# Substitutions in a minibinder for a Chloroflexota nucleotidyltransferase domain

Our starting design was a helical minibinder of 77 residues, and it had no reliable modelled position on its target, a nucleotidyltransferase domain-containing protein from Chloroflexota. All the structures and binding effects here were computed, and none was measured at the bench.

The target: MVASQVELATKIDDFVYRLRSAVRVELVILYGSHARGKANEWSDIDIAVVSPEFEGKSAFEVQEIIARSTVGRAYRISPIGYPSSEYHNPRRHPFLGEIIRTGRVVYEARRD

The starting binder: MSEKDKEEIEEIADELFEYLKKKERPKAQYALEGFLPGVEENLEEARRSLELAFEILKNDKKAQKILKKLKKIIEKN

This is the structural model for those sequences.
Amino acid sequence: MVASQVELATKIDDFVYRLRSAVRVELVILYGSHARGKANEWSDIDIAVVSPEFEGKSAFEVQEIIARSTVGRAYRISPIGYPSSEYHNPRRHPFLGEIIRTGRVVYEARRD
Amino acid sequence: MSEKDKEEIEEIADELFEYLKKKERPKAQYALEGFLPGVEENLEEARRSLELAFEILKNDKKAQKILKKLKKIIEKN
């Protein structure tokens, strides 16, 4: 893993750690320019957070939850969130479908 | 909402989605993917999708013009 990849992984791991203190996280998908290998130093780190706790909530409410849960330094991380049910059946969410197709999972909760 | 209004909304929204895809604006795409289902199922959700999109795209004059067209149609109801 090159030095820039270590920094990326570290920033994502720190963000997920903070988020997990308030939100049950099923998985996180890295997408966008970083997932395509075309990012520069100014590129946002685009991640999609999947959680059963986002069920029944609008995108606006989900973004509020994520923002409240990660107050502090989140350098260029651009998170969005989806309920677990939509991740498992993304027919009504064409953008989520694209994220699943083109992204890569960078965190996944253990099933015990 | 009339069927004519729904058709007009779909046309305008499709234009906006294509624009946002070309501009690689993923957060805006996220904000708006719930808009069309909201128009059919829950107008309050459609309005909230627009509000989020207005904020995300506040510095994009072309996007703001398109969003205002959608808002105008929604406000008739």
């Amino acid at each position: 893993m090159v030095a820039s990849q270590v920094e990326l992984a570290t920033k994502i791991d720190d963000f997920v750690y903070r988020l997990r203190s308030a939100v049950r996280v099923e998985l996180v998908i890295l997408y966008g320019s970083h997932a395509r290998g075309k990012a520069n130093e100014w590129s946002d780190i685009d991640i999609a957070v999947v959680s059963p706790e986002f069920e029944g909530k609008s995108a606006f409410e989900v973004q509020e939850i994520i923002a409240r849960s990660t107050v502090g330094r989140a350098y260029r991380i651009s998170p969005i969130g989806y309920p677990s049910s939509e991740y498992h059946n993304p027919r009504r969410h064409p953008f989520l479908g694209e994220i699943i197709r083109t992204g890569r999972v960078v965190y996944e909760a253990r099933r015990d | 909402m009339s069927e004519k209004d729904k058709e007009e909304i779909e046309e305008i929204a499709d234009e906006l989605f294509e624009y946002l895809k070309k501009k690689e604006r993923p957060k805006a795409q996220y904000a708006l993917e719930g808009f069309l289902p909201g128009v059919e199922e829950n107008l309050e959700e459609a309005r909230r999708s627009l509000e989020l999109a207005f904020e995300i795209l506040k510095n994009d004059k072309k996007a703001q013009k398109i969003l205002k067209k959608l808002k105008k149609i929604i406000e008739k109801n």

Each mutant was made from, and compared with, the best design up to that point, the current lead.

## 1. Binder positions 27, 30, 33 and 52

We begin with K27→E, Y30→R and E33→M in helix 2, plus L52→Y in helix 3. This mutant was a poorer predicted binder. Neither it nor the starting design docked convincingly, so contacts offered no explanation.

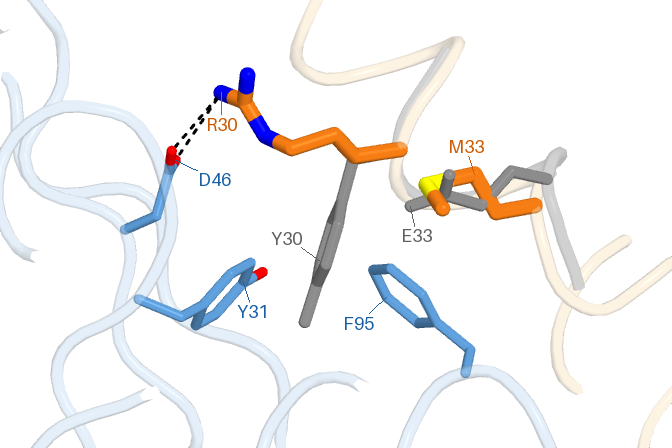
Y30→R and E33→M with target Y31, D46 and F95, the old binder laid onto the new pose; old side chains are gray, new ones orange and target residues blue. These views use one predicted model apiece and draw its polar contacts as dashes; some don't hold up in repeat predictions, and the text doesn't count them.

## 2. Binder positions 27 and 33

K27→N with E33→I was computed to be unfavorable. Helix 2 gave up two charges, and the binder's placement remained uncertain.

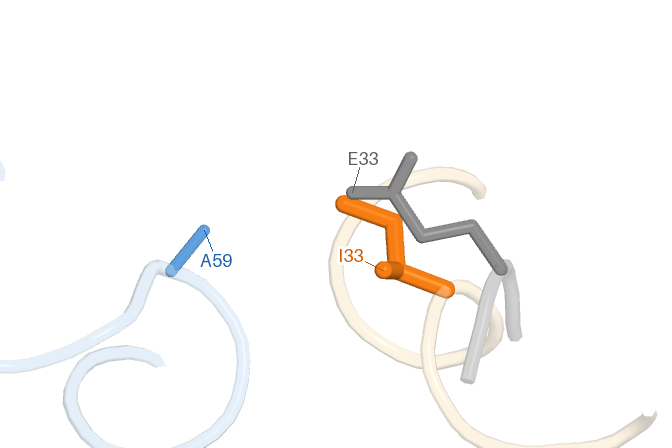
E33→I with target A59, the old binder laid onto the new pose.

## 3. Binder position 33

With E33→Q alone, predicted binding was weaker. Removing the charge while keeping the length produced no trustworthy pose.

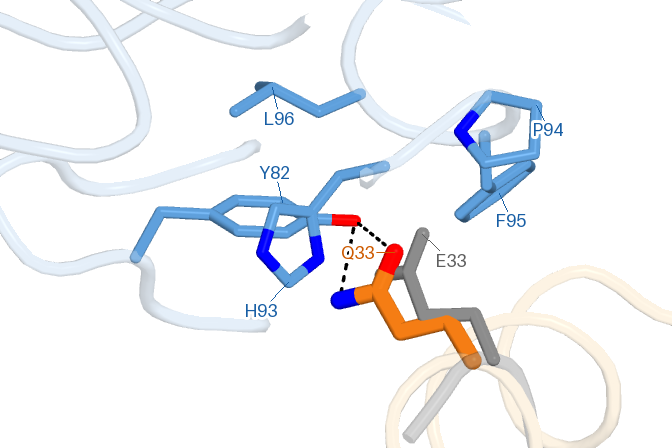
E33→Q with target Y82 and H93 through L96.

## 4. Binder position 33

E33→D was predicted to improve binding greatly, and this mutant became the current lead. Now we had a defined interface. D33 hydrogen-bonded to the target's Y82 and to the backbone of its F95 and L96, while resting against Y82, H93 and F95. Backbone NH groups at the start of a helix make good partners for a carboxylate, and the shorter aspartate probably fitted this spot more comfortably.

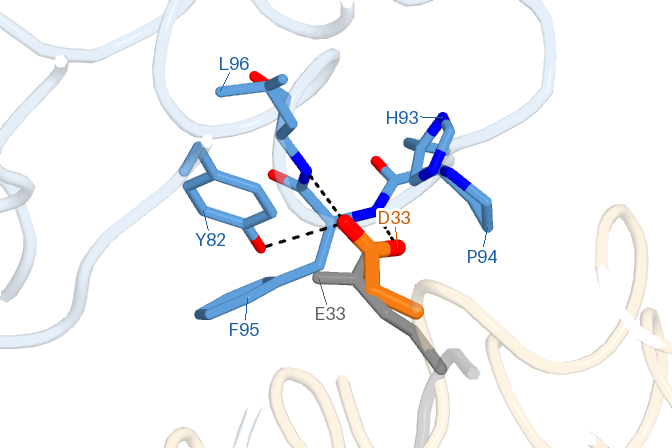
E33→D with target Y82 and H93 through L96.

## 5. Binder position 21

K21→N, in helix 1, was predicted to be very harmful. The lysine had only grazed the target's E98, yet without it the pose became unreliable. Charge attraction may have mattered, though so light a contact hardly explained the size of the effect.

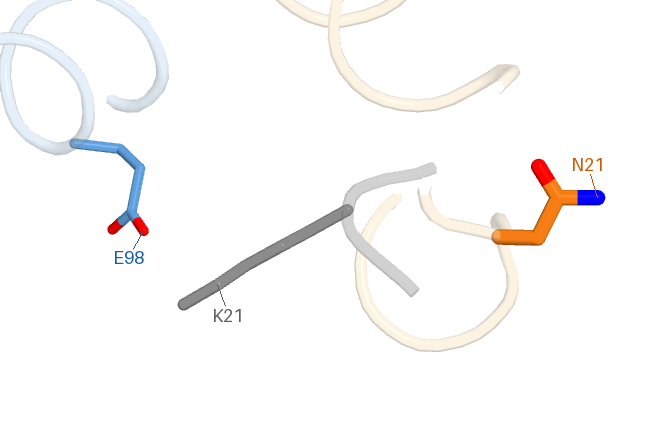
K21→N with target E98, the mutant laid onto the earlier design's pose.

## 6. Binder position 34

G34→I, in helix 2, gave a much better predicted binder, which we carried forward. Glycine had merely brushed the target's H93, whereas isoleucine lay against its A59 and F60, plausibly adding hydrophobic burial.

Other contacts shifted too. Binder F17 met target F95, binder L36 met target P94, and binder E45 hydrogen-bonded to the backbone of target A59. Binder Y30 stopped packing against target A59 and G81. Some of the gain may have come from this reseating.

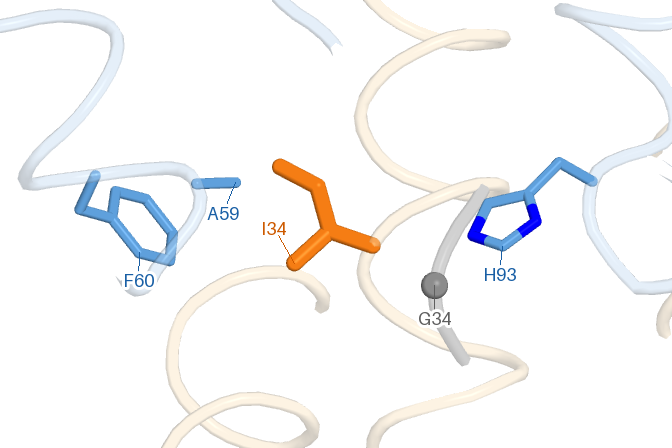
G34→I with target A59, F60 and H93.

## 7. Binder positions 29 and 30

Together, Q29→M and Y30→F in helix 2 were computed to be favorable, and both were kept. Methionine leaned on the target's F95, as glutamine had. Phenylalanine retained the ring contacts with target Q63, I80, Y82 and F95, but lost tyrosine's hydrogen bonds to Q63 and the G81 backbone. This largely hydrophobic patch may have preferred less polar partners, although we could not credit either substitution separately.

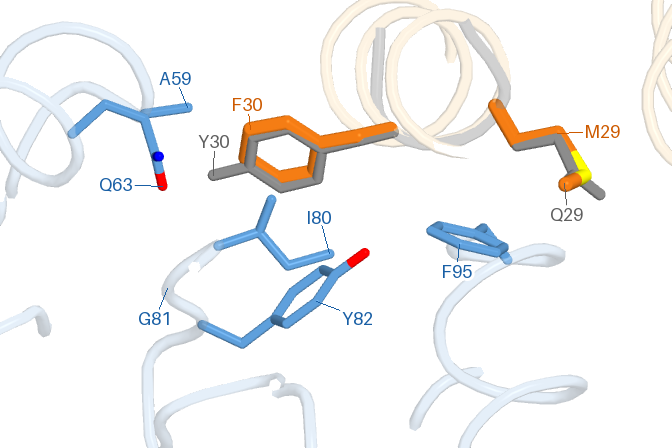
Y30→F and Q29→M with target A59, Q63, I80, G81, Y82 and F95.

## 8. Binder positions 30, 33, 45 and 49

Next came F30→K and D33→E in helix 2, with E45→A and S49→D in helix 3. Predicted binding was far weaker, and no dependable pose remained. The mutant replaced a well-packed ring with a charge and lengthened the hydrogen-bonding aspartate. It also changed two neighbors of target F60: E45 had contacted S58, A59 and F60, and S49 had skimmed F60. Any of these could have contributed.

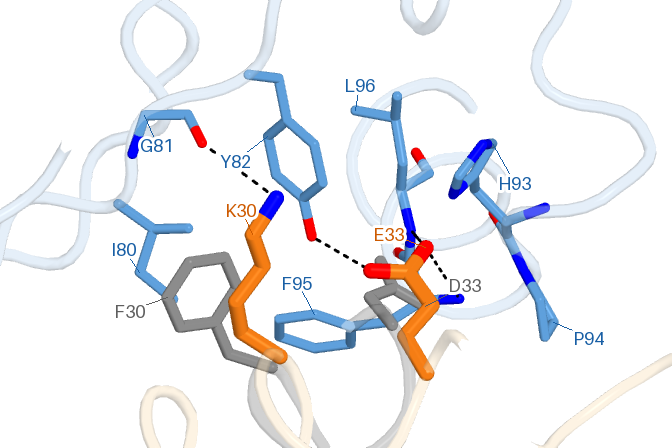
D33→E and F30→K with target I80, G81, Y82 and H93 through L96.

## 9. Binder position 45

E45→D was predicted to be harmless but no real help, so the current lead stood. Aspartate preserved the contacts with target S58 and F60 and the hydrogen bond to the A59 backbone, and added one to S58. Either length of acid apparently served here.

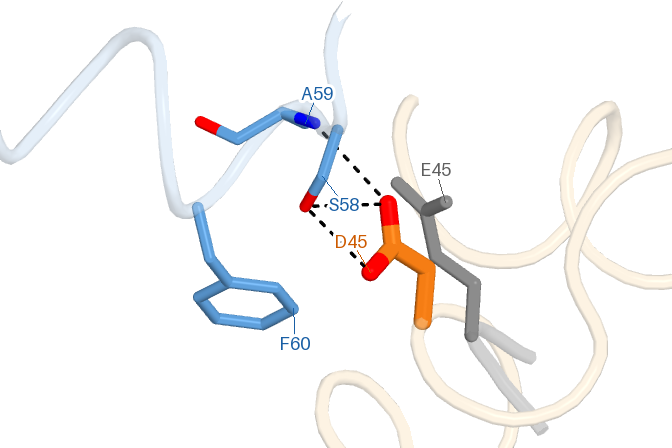
E45→D with target S58, A59 and F60.

## 10. Binder positions 21 and 33

The pair K21→E and D33→E was predicted to impair binding severely. In the current lead, K21 formed a salt bridge with target E98, so reversing its charge probably brought repulsion. The longer acid at 33 may also have disturbed the bonds to target Y82, F95 and L96. With the pose uncertain, we could not separate the two.

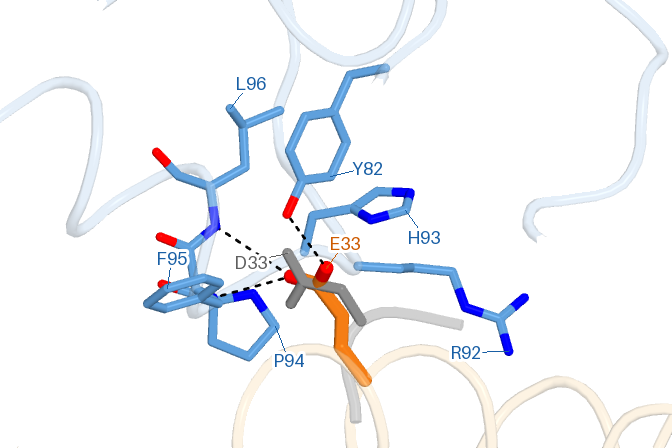
D33→E with target Y82 and R92 through L96.

## 11. Binder positions 24, 29, 40 and 48

Combining E24→Q in a loop, M29→A and E40→M in helix 2, and R48→Q in helix 3 was computed to be highly unfavorable. The binder no longer docked reliably. E24 had formed a salt bridge with target R36, M29 had covered target F95, E40 had just reached target R92, and R48 had lain on target F60. Losing a charge pair and side-chain bulk at once was a plausible cause.

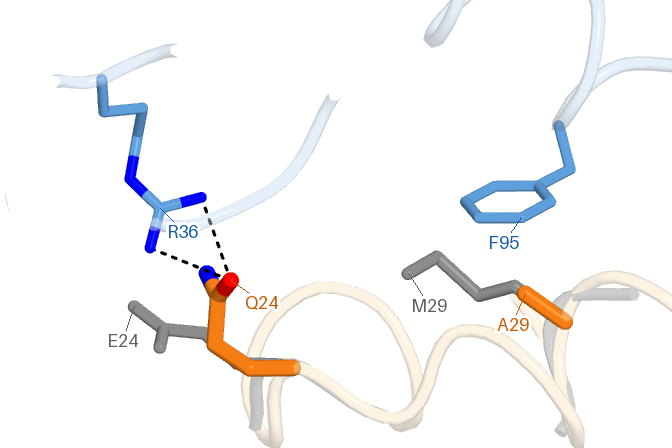
M29→A and E24→Q with target R36 and F95.

## 12. Binder positions 49 and 52

S49→A with L52→E, both in helix 3, left predicted binding essentially unchanged, and neither was kept. Both original residues had only skirted target F60. Alanine did the same, while glutamate packed against the ring, with no net benefit. This edge of the interface seemed tolerant.

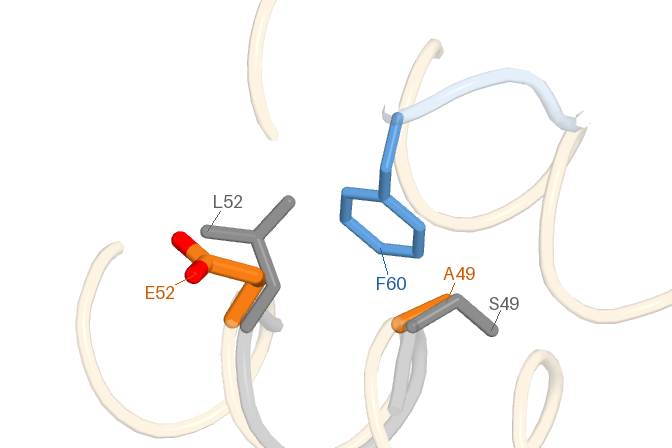
L52→E and S49→A with target F60.

## 13. Binder positions 26, 34, 37 and 45

P26→K, I34→G and P37→S in helix 2, with E45→D in helix 3, were predicted to be helpful as a group, giving us a new current lead. Lysine kept proline's contact with target F95 and added a salt bridge to target D46. Serine replaced proline's packing on target R92 and H93 with hydrogen bonds to E86 and H93. Meanwhile, glycine gave up isoleucine's hold on target F60 and scarcely reached A59, and D45 retained only the contact with target S58.

Elsewhere, binder F17 met target E98, and binder S49 settled on target F60. Binder E40 took over from E41 in pairing with target R92, and the bridge from binder E24 to target R36 disappeared. The new polar contacts may have outweighed these losses, but no substitution was isolated in this setting.

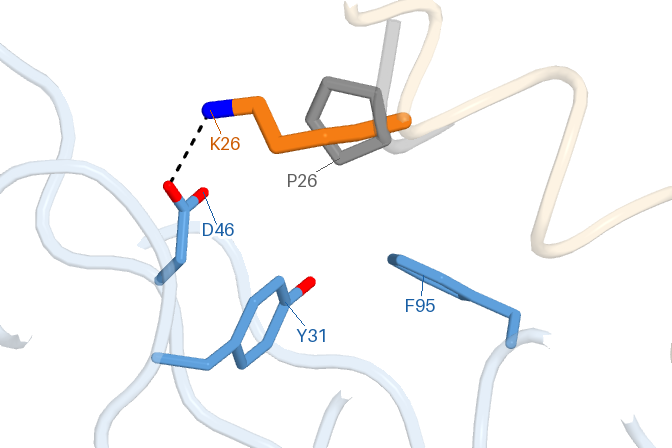
P26→K with target Y31, D46 and F95.

## 14. Binder position 40

E40→Q, in helix 2, was computed to be about neutral, and the glutamate stayed. Glutamine lost the salt bridge to target R92 but still lay along it, suggesting that the charge pair contributed little.

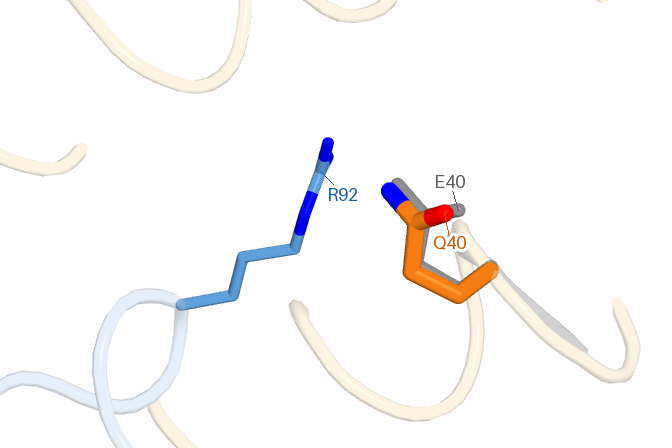
E40→Q with target R92.

## 15. Binder position 40

With E40→Y, predicted binding hardly moved, and the current lead held. Tyrosine also rested on target R92 without a salt bridge. An acid, an amide and a ring had all served, perhaps because contact was enough here.

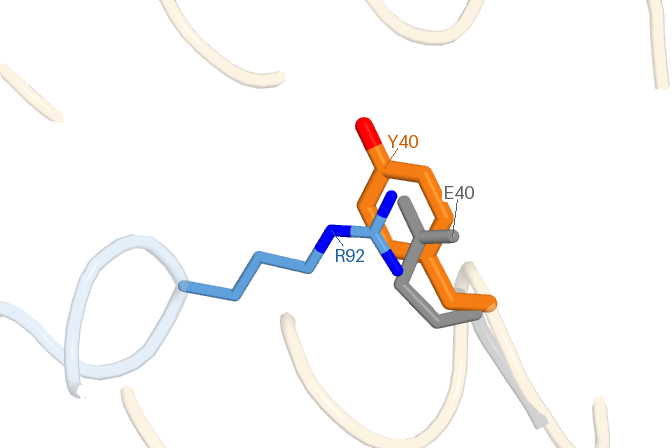
E40→Y with target R92.

## 16. Binder position 33

D33→E by itself made a poorer predicted binder and was not kept. Glutamate made the same contacts with target Y82, H93, F95 and L96, so the differences lay elsewhere. Binder S37 lost its hydrogen bond to target E86, and binder D45 and L52 left target S58 and F60 respectively, although binder E24 regained target R36. The extra methylene probably nudged the binder out of its best fit.

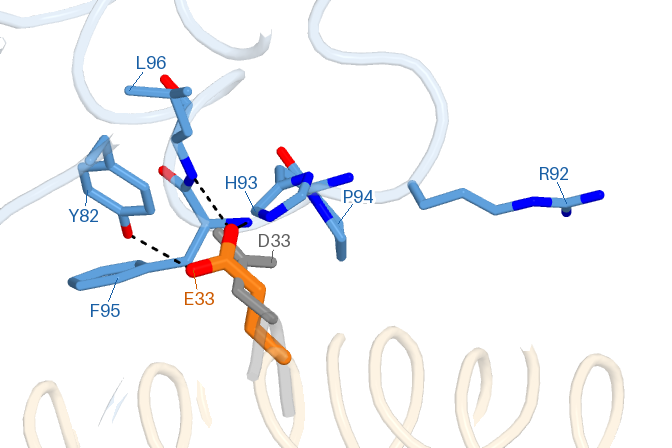
D33→E with target Y82 and R92 through L96.

## What the predictions favor

The best design overall was mutant 13, carrying P26→K, Q29→M, Y30→F, E33→D, P37→S and E45→D. It was a far better predicted binder than the starting design, with a confidently modelled interface.

Its sequence: MSEKDKEEIEEIADELFEYLKKKERKKAMFALDGFLSGVEENLEDARRSLELAFEILKNDKKAQKILKKLKKIIEKN

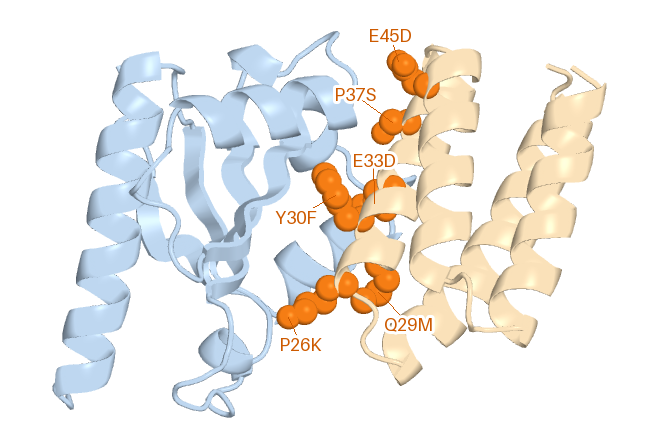
The whole final complex, with the target pale blue, the binder pale orange and side chains that differ from the start as orange spheres.

Above all, the predictions favor aspartate at binder position 33, bonded to target Y82 and the F95 and L96 backbone. Around it they favor hydrophobic side chains: binder F17, M29, F30 and L36 covered the target patch formed by I80, Y82, P94 and F95. They also favor lysine at 21, facing target E98. Binder K26, paired with target D46, and binder S37, bonded to target E86 and H93, had support only as part of a group.

Binder positions 40, 45, 49 and 52 tolerated some variation, and isoleucine at 34 was predicted to help in one setting but was absent from the best design. The models argue against lengthening the acid at 33 or removing the positive charge at 21 and, less directly, against putting a charge at 30 or trimming the side chain at 29.